Engineer: The target is an HRDC domain-containing protein from Pseudomonadota: MKHKFFAISARHPEAGEEALDTFCSQHKVSFVEKQLVMDGEQSFWSVCVTYQVANSTFKGGDSRKPKVDYKKILSTEDFGLYLELHALRKEVAERQAVPAYAVFTNEHLAAMVQQRINSKSGLEGVSNIGSKRIEHYGEDFLQKLNEFWARDFLGKSGEAQENQS

The starting binder is this nanobody: EVQLVESGGGLVQPGGSLRLSCAASDYSFSNYNMGWYRQAPGKGREFVAAILASGITVYADSVKGRFTISRDNSKNTVYLQMNSLRAEDTAVYYCAAQNLWRRDEIYWGQGTQVTVSS

Computed backbone of the complex, before any changes:
């Protein structure tokens, strides 16, 4: 565990905010603590960032693919499913006491959405999903995917909204 | 484009059974969610049951335990077994299909009448 300290002007915080944001984007942050230090016009936020150093892929920056903004790549509806899968992964990871990436990576989740995955054999076709992940986690995710793919069919909750047309 | 043809409707007494069939014209049938909706006179169209492309089945609460949906991919056909029929089940039953790759399009059959009456 390491600590990085920032002093961010209370009156003119913009440069300090940018430095803090940059640091947090480049490191695995555990938590951030802050305290306002009152010193009149020189008042500032004392910020302590607690972060992990070991095995960070940020060391090379290139050892993994750039962070992808799936909100910009996926349609609004498909991004909604991506977020539901993200939430399901969090629930499963907590229940199984494993890191989220051990269940499925963000790339795996996005591929499930983009490729309209609806079956175990479909999951097997997704790049870098091994059979052990599919056996352990695949059914829960396939259930969520198939519920989503069928939503308009089952109705939105059925009603087509008595569409105001 | 898929064409859907329902059959098996008719008149039955309360407590009786009927089996509806829906034959689909598209040999990519395995890519479709299939299901049944119904419409009673003066009411909107209501979900009854679905069998998804994955094989997962979903039922409306009003029919759960009485109706069973199934599919036979070798015959491009979906079935609805309706048991313990009640007067409230009287409706025109419509087969519905949705291709996973064109989810904004739902195809409908012409419907088959089911009447539950003594």
């Amino acid at each position: 565990m390491k600590h990085k300290f920032f002093a961010i002007s209370a009156r003119h915080p913009e440069a300090g905010e940018e430095a803090l944001d940059t640091f947090c984007s480049q490191h695995k942050v555990s938590f951030v603590e802050k305290q306002l230090v009152m010193d009149g016009e020189q008042s500032f936020w004392s910020v302590c960032v607690t972060y992990q150093v070991a095995n960070s892929t940020f060391k090379g920056g290139d050892s993994r693919k750039p962070k992808v903004d799936y909100k910009k790549i996926l349609s609004t509806e498909d991004f909604g499913l991506y977020l539901e899968l993200h939430a399901l992964r969090k629930e499963v990871a907590e229940r199984q006491a494993v890191p989220a990436y051990a269940v499925f990576t963000n790339e795996h989740l996005a591929a499930m959405v983009q490729q309209r995955i609806n079956s175990k054999s479909g999951l097997e076709g997704v790049s870098n999903i091994g059979s052990k992940r599919i056996e352990h986690y695949g059914e829960d995710f396939l259930q969520k995917l198939n519920e989503f793919w069928a939503r308009d069919f089952l109705g939105k909750s059925g009603e087509a909204q008595e569409n105001q047309s | 484009e898929v064409q859907l043809v329902e059959s098996g409707g008719g008149l039955v007494q309360p407590g009786g059974s009927l089996r509806l069939s829906c034959a689909a014209s598209d040999y990519s049938f395995s890519n479709y969610n299939m299901g049944w909706y119904r419409q009673a006179p003066g009411k909107g169209r209501e979900f009854v049951a679905a069998i998804l492309a994955s094989g997962i089945t979903v039922y409306a609460d009003s029919v759960k335990g009485r109706f069973t949906i199934s599919r036979d991919n070798s015959k491009n056909t979906v079935y609805l077994q309706m048991n313990s029929l009640r007067a409230e089940d009287t409706a025109v039953y419509y087969c519905a299909a949705q291709n996973l790759w064109r989810r904004d399009e739902i195809y409908w059959g012409q419907g088959t009448q089911v009447t539950v009456s003594s």

Analyst: Every structure and binding outcome we discuss is a computational prediction, not a measurement.

Engineer: Numbering each chain sequentially, take binder Arg103 in CDR3, which has no reliably modelled contacts. Does the Arg103 to Leu mutant improve predicted binding?

Analyst: No, it is predicted to be neither better nor worse, so the starting binder remains the parent sequence. Leu103 rests against target Trp149, with no evident benefit.

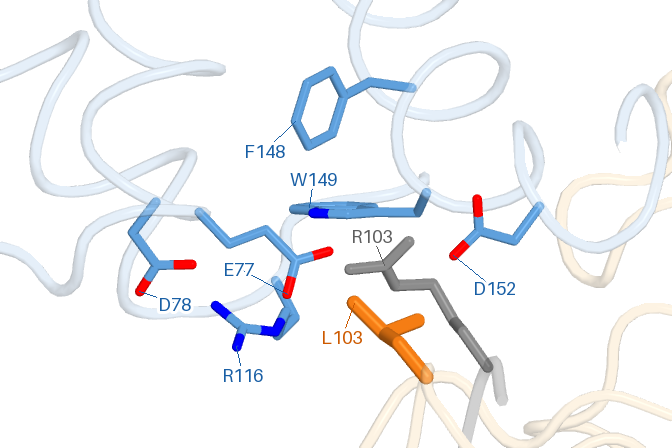
Binder Arg103 to Leu, old side chain gray and new orange, with target Glu77, Asp78, Arg116, Trp149 and Asp152 in blue. These views use one predicted model apiece and draw its polar contacts as dashes; the text counts only contacts that most of the models share.

Engineer: Binder Asn33 in CDR1 also lacks clear partners. Does Asn33 to Gly leave predicted binding better or worse?

Analyst: Worse, so Asn33 stays. The binder's placement remains uncertain, leaving no contacts to explain why.

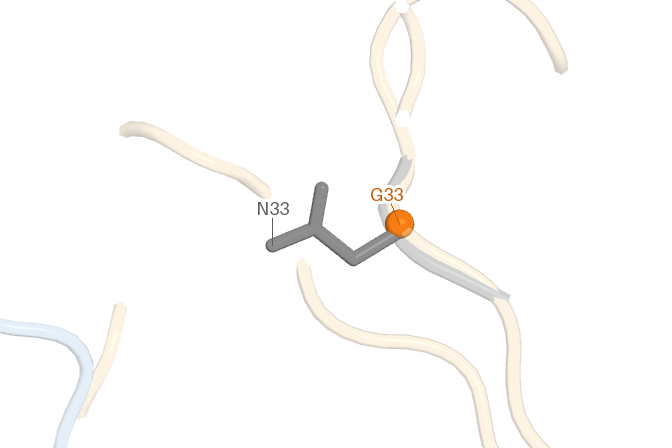
Binder Asn33 to Gly, with the old binder overlaid on the new pose.

Engineer: Tell me if Gln98 to Tyr, at another CDR3 position without defined contacts, compromises binding.

Analyst: Yes, predicted binding suffers, and Gln98 stays. Neither version docks convincingly, so the cause is unclear.

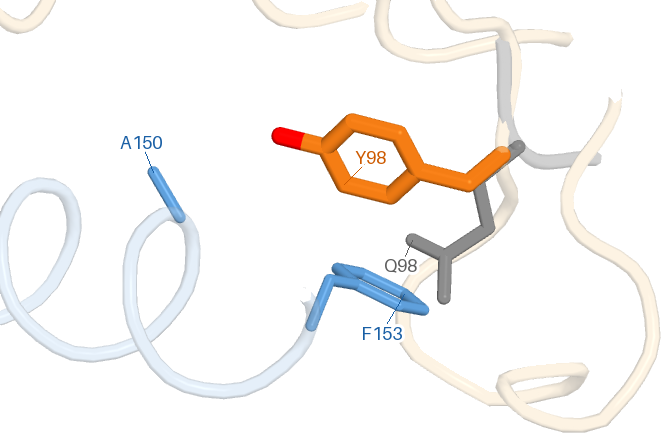
Binder Gln98 to Tyr near target Ala150 and Phe153, with the old binder overlaid on the new pose.

Engineer: Ala97 in CDR3 has no established partner either. Does binding survive Ala97 to Leu intact?

Analyst: Yes, and it is predicted to improve greatly, making this the parent sequence. The binder now has a well-defined pose. Leu97 only grazes target Phe153, however, so its direct contact hardly explains the gain.

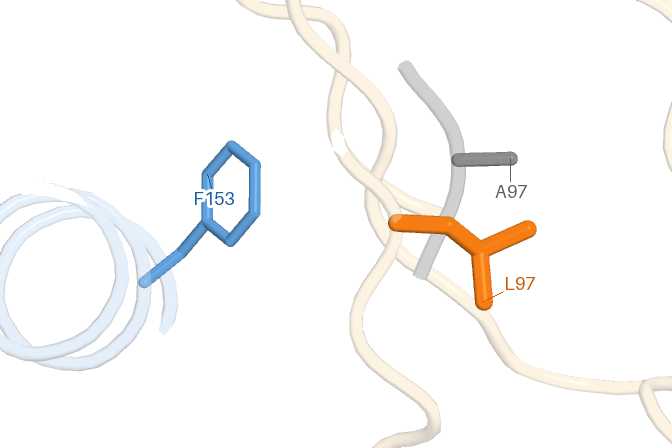
Binder Ala97 to Leu beside target Phe153.

Engineer: Binder Arg103 now forms salt bridges with target Asp78 and Asp152 and lies against Trp149, close to the target's positive Arg116 and Lys156. Is Arg103 to Ile an improvement?

Analyst: No, it is a large predicted regression, and Arg103 stays. The pose becomes uncertain, probably because isoleucine cannot pair with the acidic residues. Leucine may have cost nothing earlier because there was no settled interface to lose.

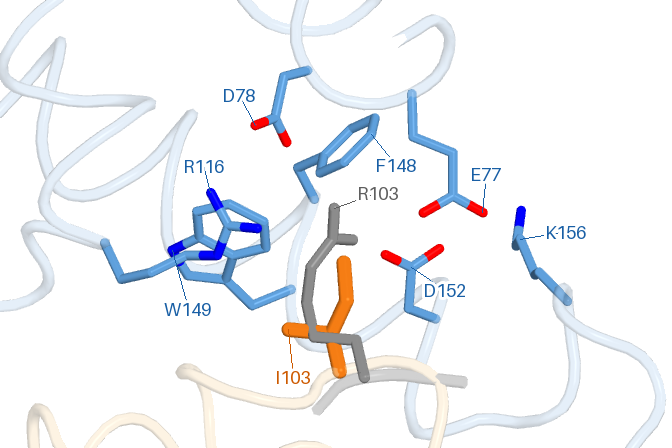
Binder Arg103 to Ile with target Asp78, Arg116, Trp149, Asp152 and Lys156.

Engineer: Binder Trp101 in CDR3 leans on target Gln115 and Arg116. Tell me whether Trp101 to Phe does better or worse than the parent sequence.

Analyst: Better, by prediction, and Phe101 is carried forward. It touches the same residues. The smaller ring may fit their side chains more comfortably, though the contacts alone don't show that.

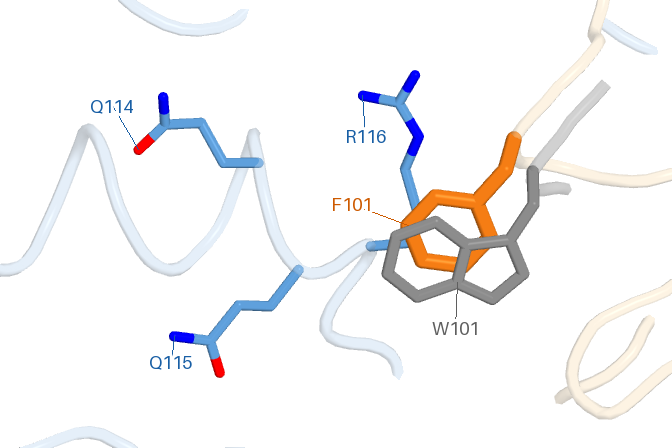
Binder Trp101 to Phe with target Gln114, Gln115 and Arg116.

Engineer: Binder Asp104 in CDR3 forms a salt bridge with target Lys156 but sits near the target's negative Glu77. Does Asp104 to Ser compromise binding?

Analyst: Yes, severely in the prediction, so Asp104 stays. Ser104 finds no steady partner. Binder Gln98 loses its hydrogen bond to target Asp152, and binder Tyr37 loses those to target Ser157 and Gly158, while new ones reach the target backbone at Trp149 and Phe153. The salt bridge likely helps position the loop, outweighing the nearby repulsion.

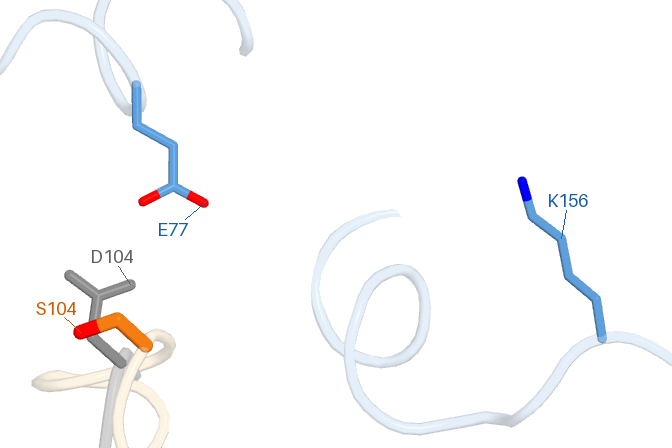
Binder Asp104 to Ser with target Glu77 and Lys156.

Engineer: Binder Ala53 in CDR2 just brushes target Asn118. Does binding survive Ala53 to Arg?

Analyst: No, predicted binding weakens sharply, and Ala53 stays. No dependable pose remains, perhaps because a long, charged side chain cannot be accommodated there.

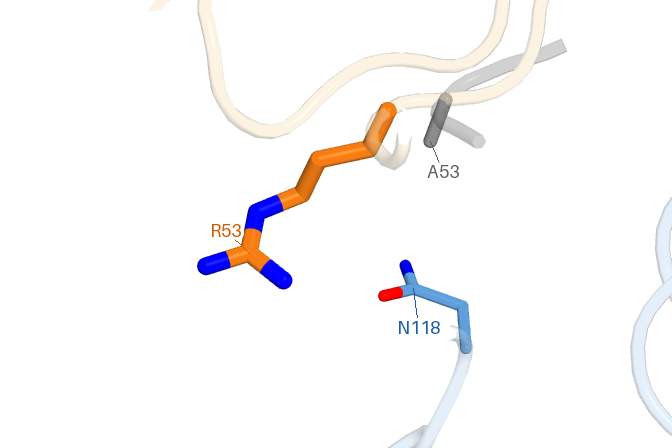
Binder Ala53 to Arg beside target Asn118.

Engineer: Binder Leu100 in CDR3 nestles against target Arg116 and Trp149, and its backbone hydrogen-bonds to that arginine. Does Leu100 to Ala improve binding?

Analyst: No, the model shows a large regression, so Leu100 stays. The binder no longer docks reliably. Alanine could still make the backbone bond, which suggests that leucine's nonpolar bulk matters.

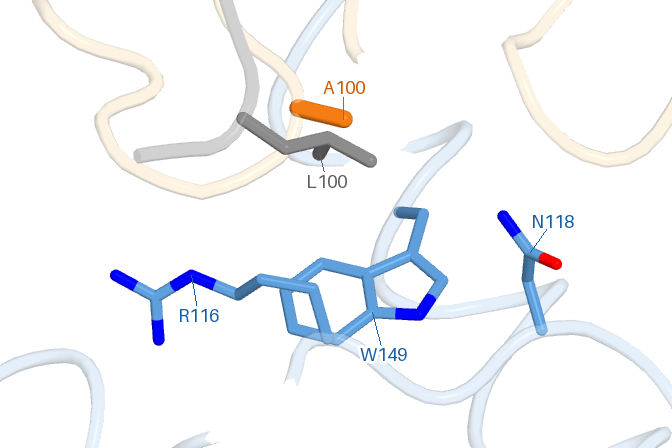
Binder Leu100 to Ala, overlaid on the earlier pose, with target Arg116, Asn118 and Trp149.

Engineer: Binder Ile56 in CDR2 touches target Asn146, while binder Arg103 now pairs with target Glu77, Asp78 and Asp152. Do Ile56 to Ser and Arg103 to Asn together leave binding better or worse?

Analyst: Far worse in the prediction, and neither is kept. The complex has no trustworthy arrangement. Lost salt bridges would fit the earlier isoleucine result at 103, but this mutant cannot separate the two substitutions.

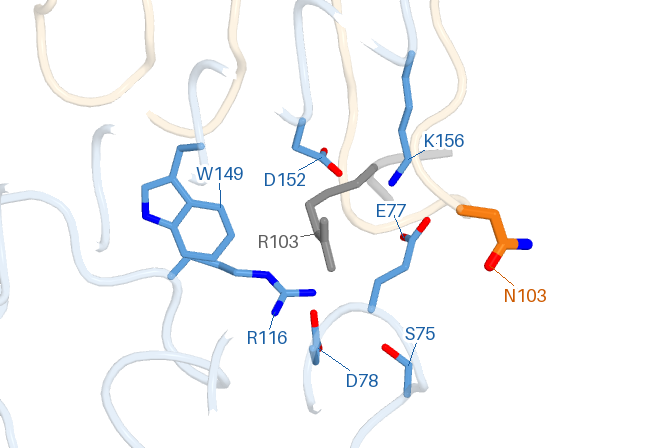
Binder Arg103 to Asn, overlaid on the earlier pose, with target Glu77, Asp78, Trp149 and Asp152.

Engineer: Return to binder Leu100, against target Arg116 and Trp149. Tell me if Leu100 to Phe compromises binding.

Analyst: Yes, computed binding is badly compromised, so Leu100 stays. The pose is again unresolved. Since both a smaller and a larger side chain do poorly, shape seems to matter beyond hydrophobicity.

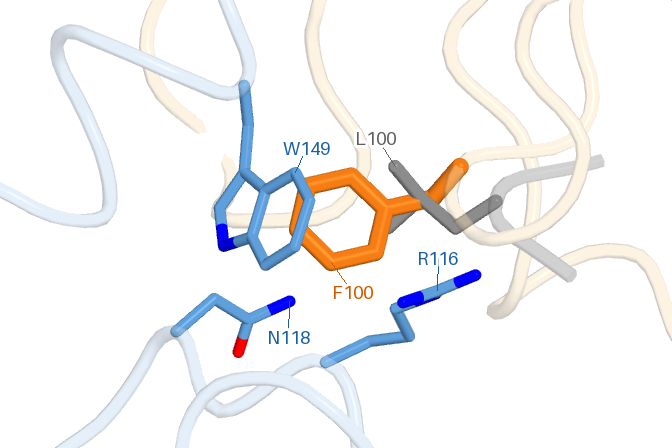
Binder Leu100 to Phe, overlaid on the earlier pose, with target Arg116, Asn118 and Trp149.

Engineer: Binder Ser54 in CDR2 sits against target Asn118. Does binding come through Ser54 to Leu intact?

Analyst: No, it is predicted to weaken greatly, and Ser54 stays. Leu54 reaches target Ser119, Leu142 and Asn146 as well as Asn118, and other contacts appear. But binder Tyr37 loses its hydrogen bond to target Gly158, and binder Trp108 leaves target Ala160. Extra bulk in CDR2 may pull the framework out of position.

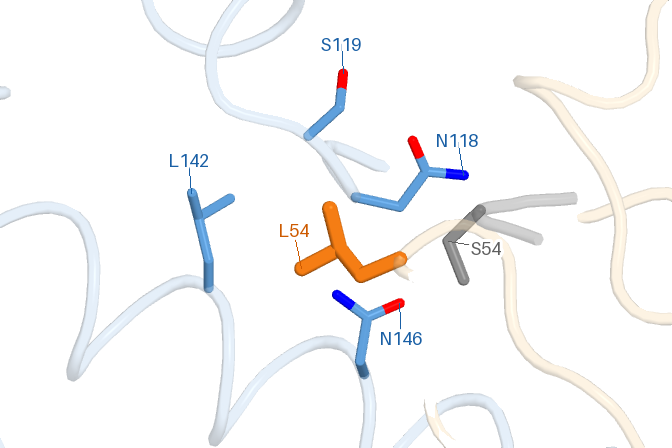
Binder Ser54 to Leu with target Asn118, Ser119, Leu142 and Asn146.

Engineer: Consider binder Ala53 again, in light contact with target Asn118. Does Ala53 to Gln represent an improvement?

Analyst: No, it is a large predicted regression, so Ala53 stays. The binder has no clear placement. Glutamine is neutral, so size is a likelier problem than charge for both it and arginine.

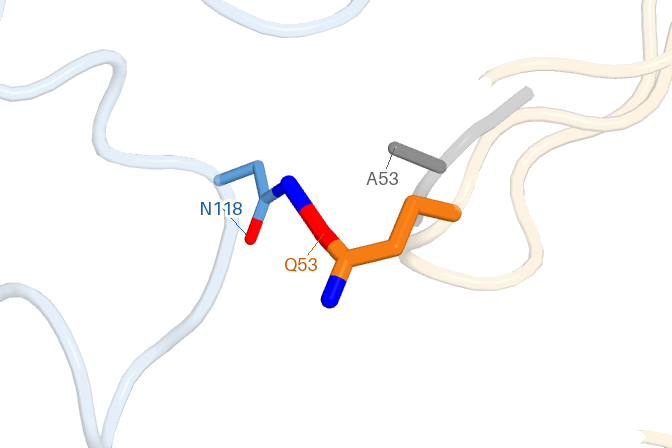
Binder Ala53 to Gln beside target Asn118.

Engineer: Binder Val58 in CDR2 scarcely reaches target Leu154, and binder Leu97 grazes target Phe153. With Val58 to Ile and Leu97 to Ala, is binding better or worse?

Analyst: It is predicted to be better, and both enter the parent sequence. Ile58 settles against target Leu154, plausibly because its extra carbon closes a hydrophobic gap, while Ala97 still skims target Phe153. Neither substitution can take sole credit, but Leu97 is evidently dispensable in this background.

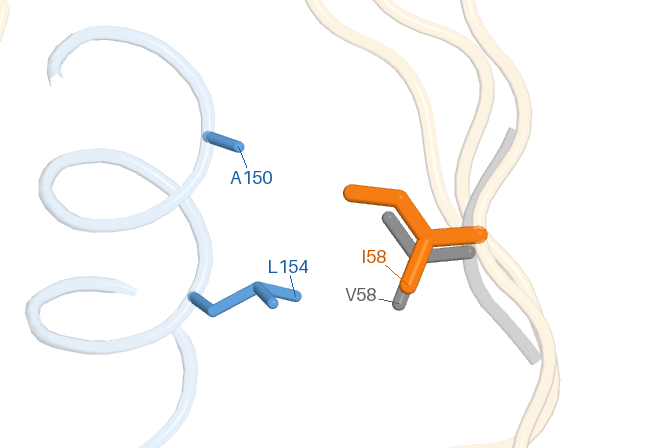
Binder Val58 to Ile with target Ala150 and Leu154.

Engineer: In this parent sequence, binder Leu100 keeps its contacts with target Arg116 and Trp149. Does Leu100 to Phe compromise binding here?

Analyst: Yes, predicted binding falls steeply, and Leu100 stays. Phe100 touches both residues and target Asn118, but the backbone hydrogen bond is gone and the pose shifts. Binder Tyr37 trades target Ser157, Gly158 and Gln161 for Phe153 and Lys156. The ring probably fits only by displacing the binder.

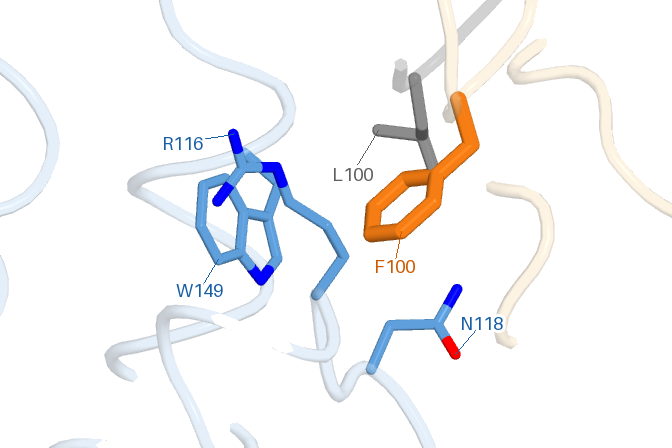
Binder Leu100 to Phe with target Arg116, Asn118 and Trp149.

Engineer: Which design comes out best overall?

Analyst: The one that differs from the start by Val58 to Ile and Trp101 to Phe. It has a confidently modelled interface and far better predicted binding: EVQLVESGGGLVQPGGSLRLSCAASDYSFSNYNMGWYRQAPGKGREFVAAILASGITIYADSVKGRFTISRDNSKNTVYLQMNSLRAEDTAVYYCAAQNLFRRDEIYWGQGTQVTVSS

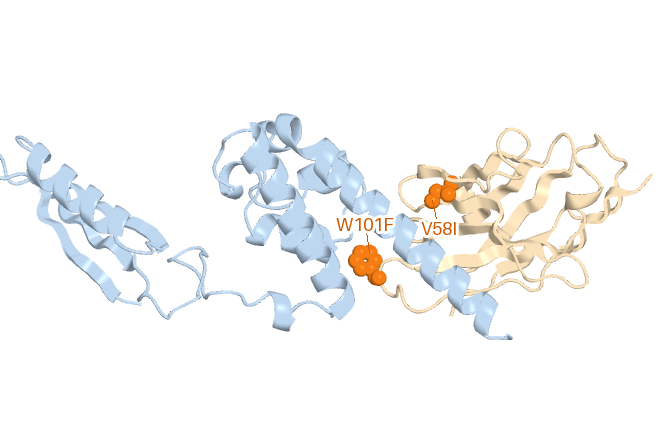
The whole final complex, target pale blue and binder pale orange, with binder Ile58 and Phe101 as orange spheres.

Engineer: What does this target want from a binder?

Analyst: The predictions favor complementary charges in CDR3: Arg103 facing target Glu77, Asp78 and Asp152, and binder Asp104 facing target Lys156. Nearby, they prefer leucine at binder position 100, against target Arg116 and Trp149, and phenylalanine over tryptophan at binder position 101.

They also favor covering the target's helical surface. Binder Phe47 and Ile58 give target Leu154 nonpolar partners, while binder Asn33, Ala50, Gln98 and Ile106 surround target Phe153. Framework Tyr37 hydrogen-bonds to target Ser157 and Gly158, and framework Trp108 covers target Ala160 and Gln161.

They argue against removing the binder's charges at 103 and 104, enlarging its small Ala53 and Ser54, or making its Leu100 tiny or aromatic. Added local contact appears to be a poor trade when it disturbs the rest of the interface.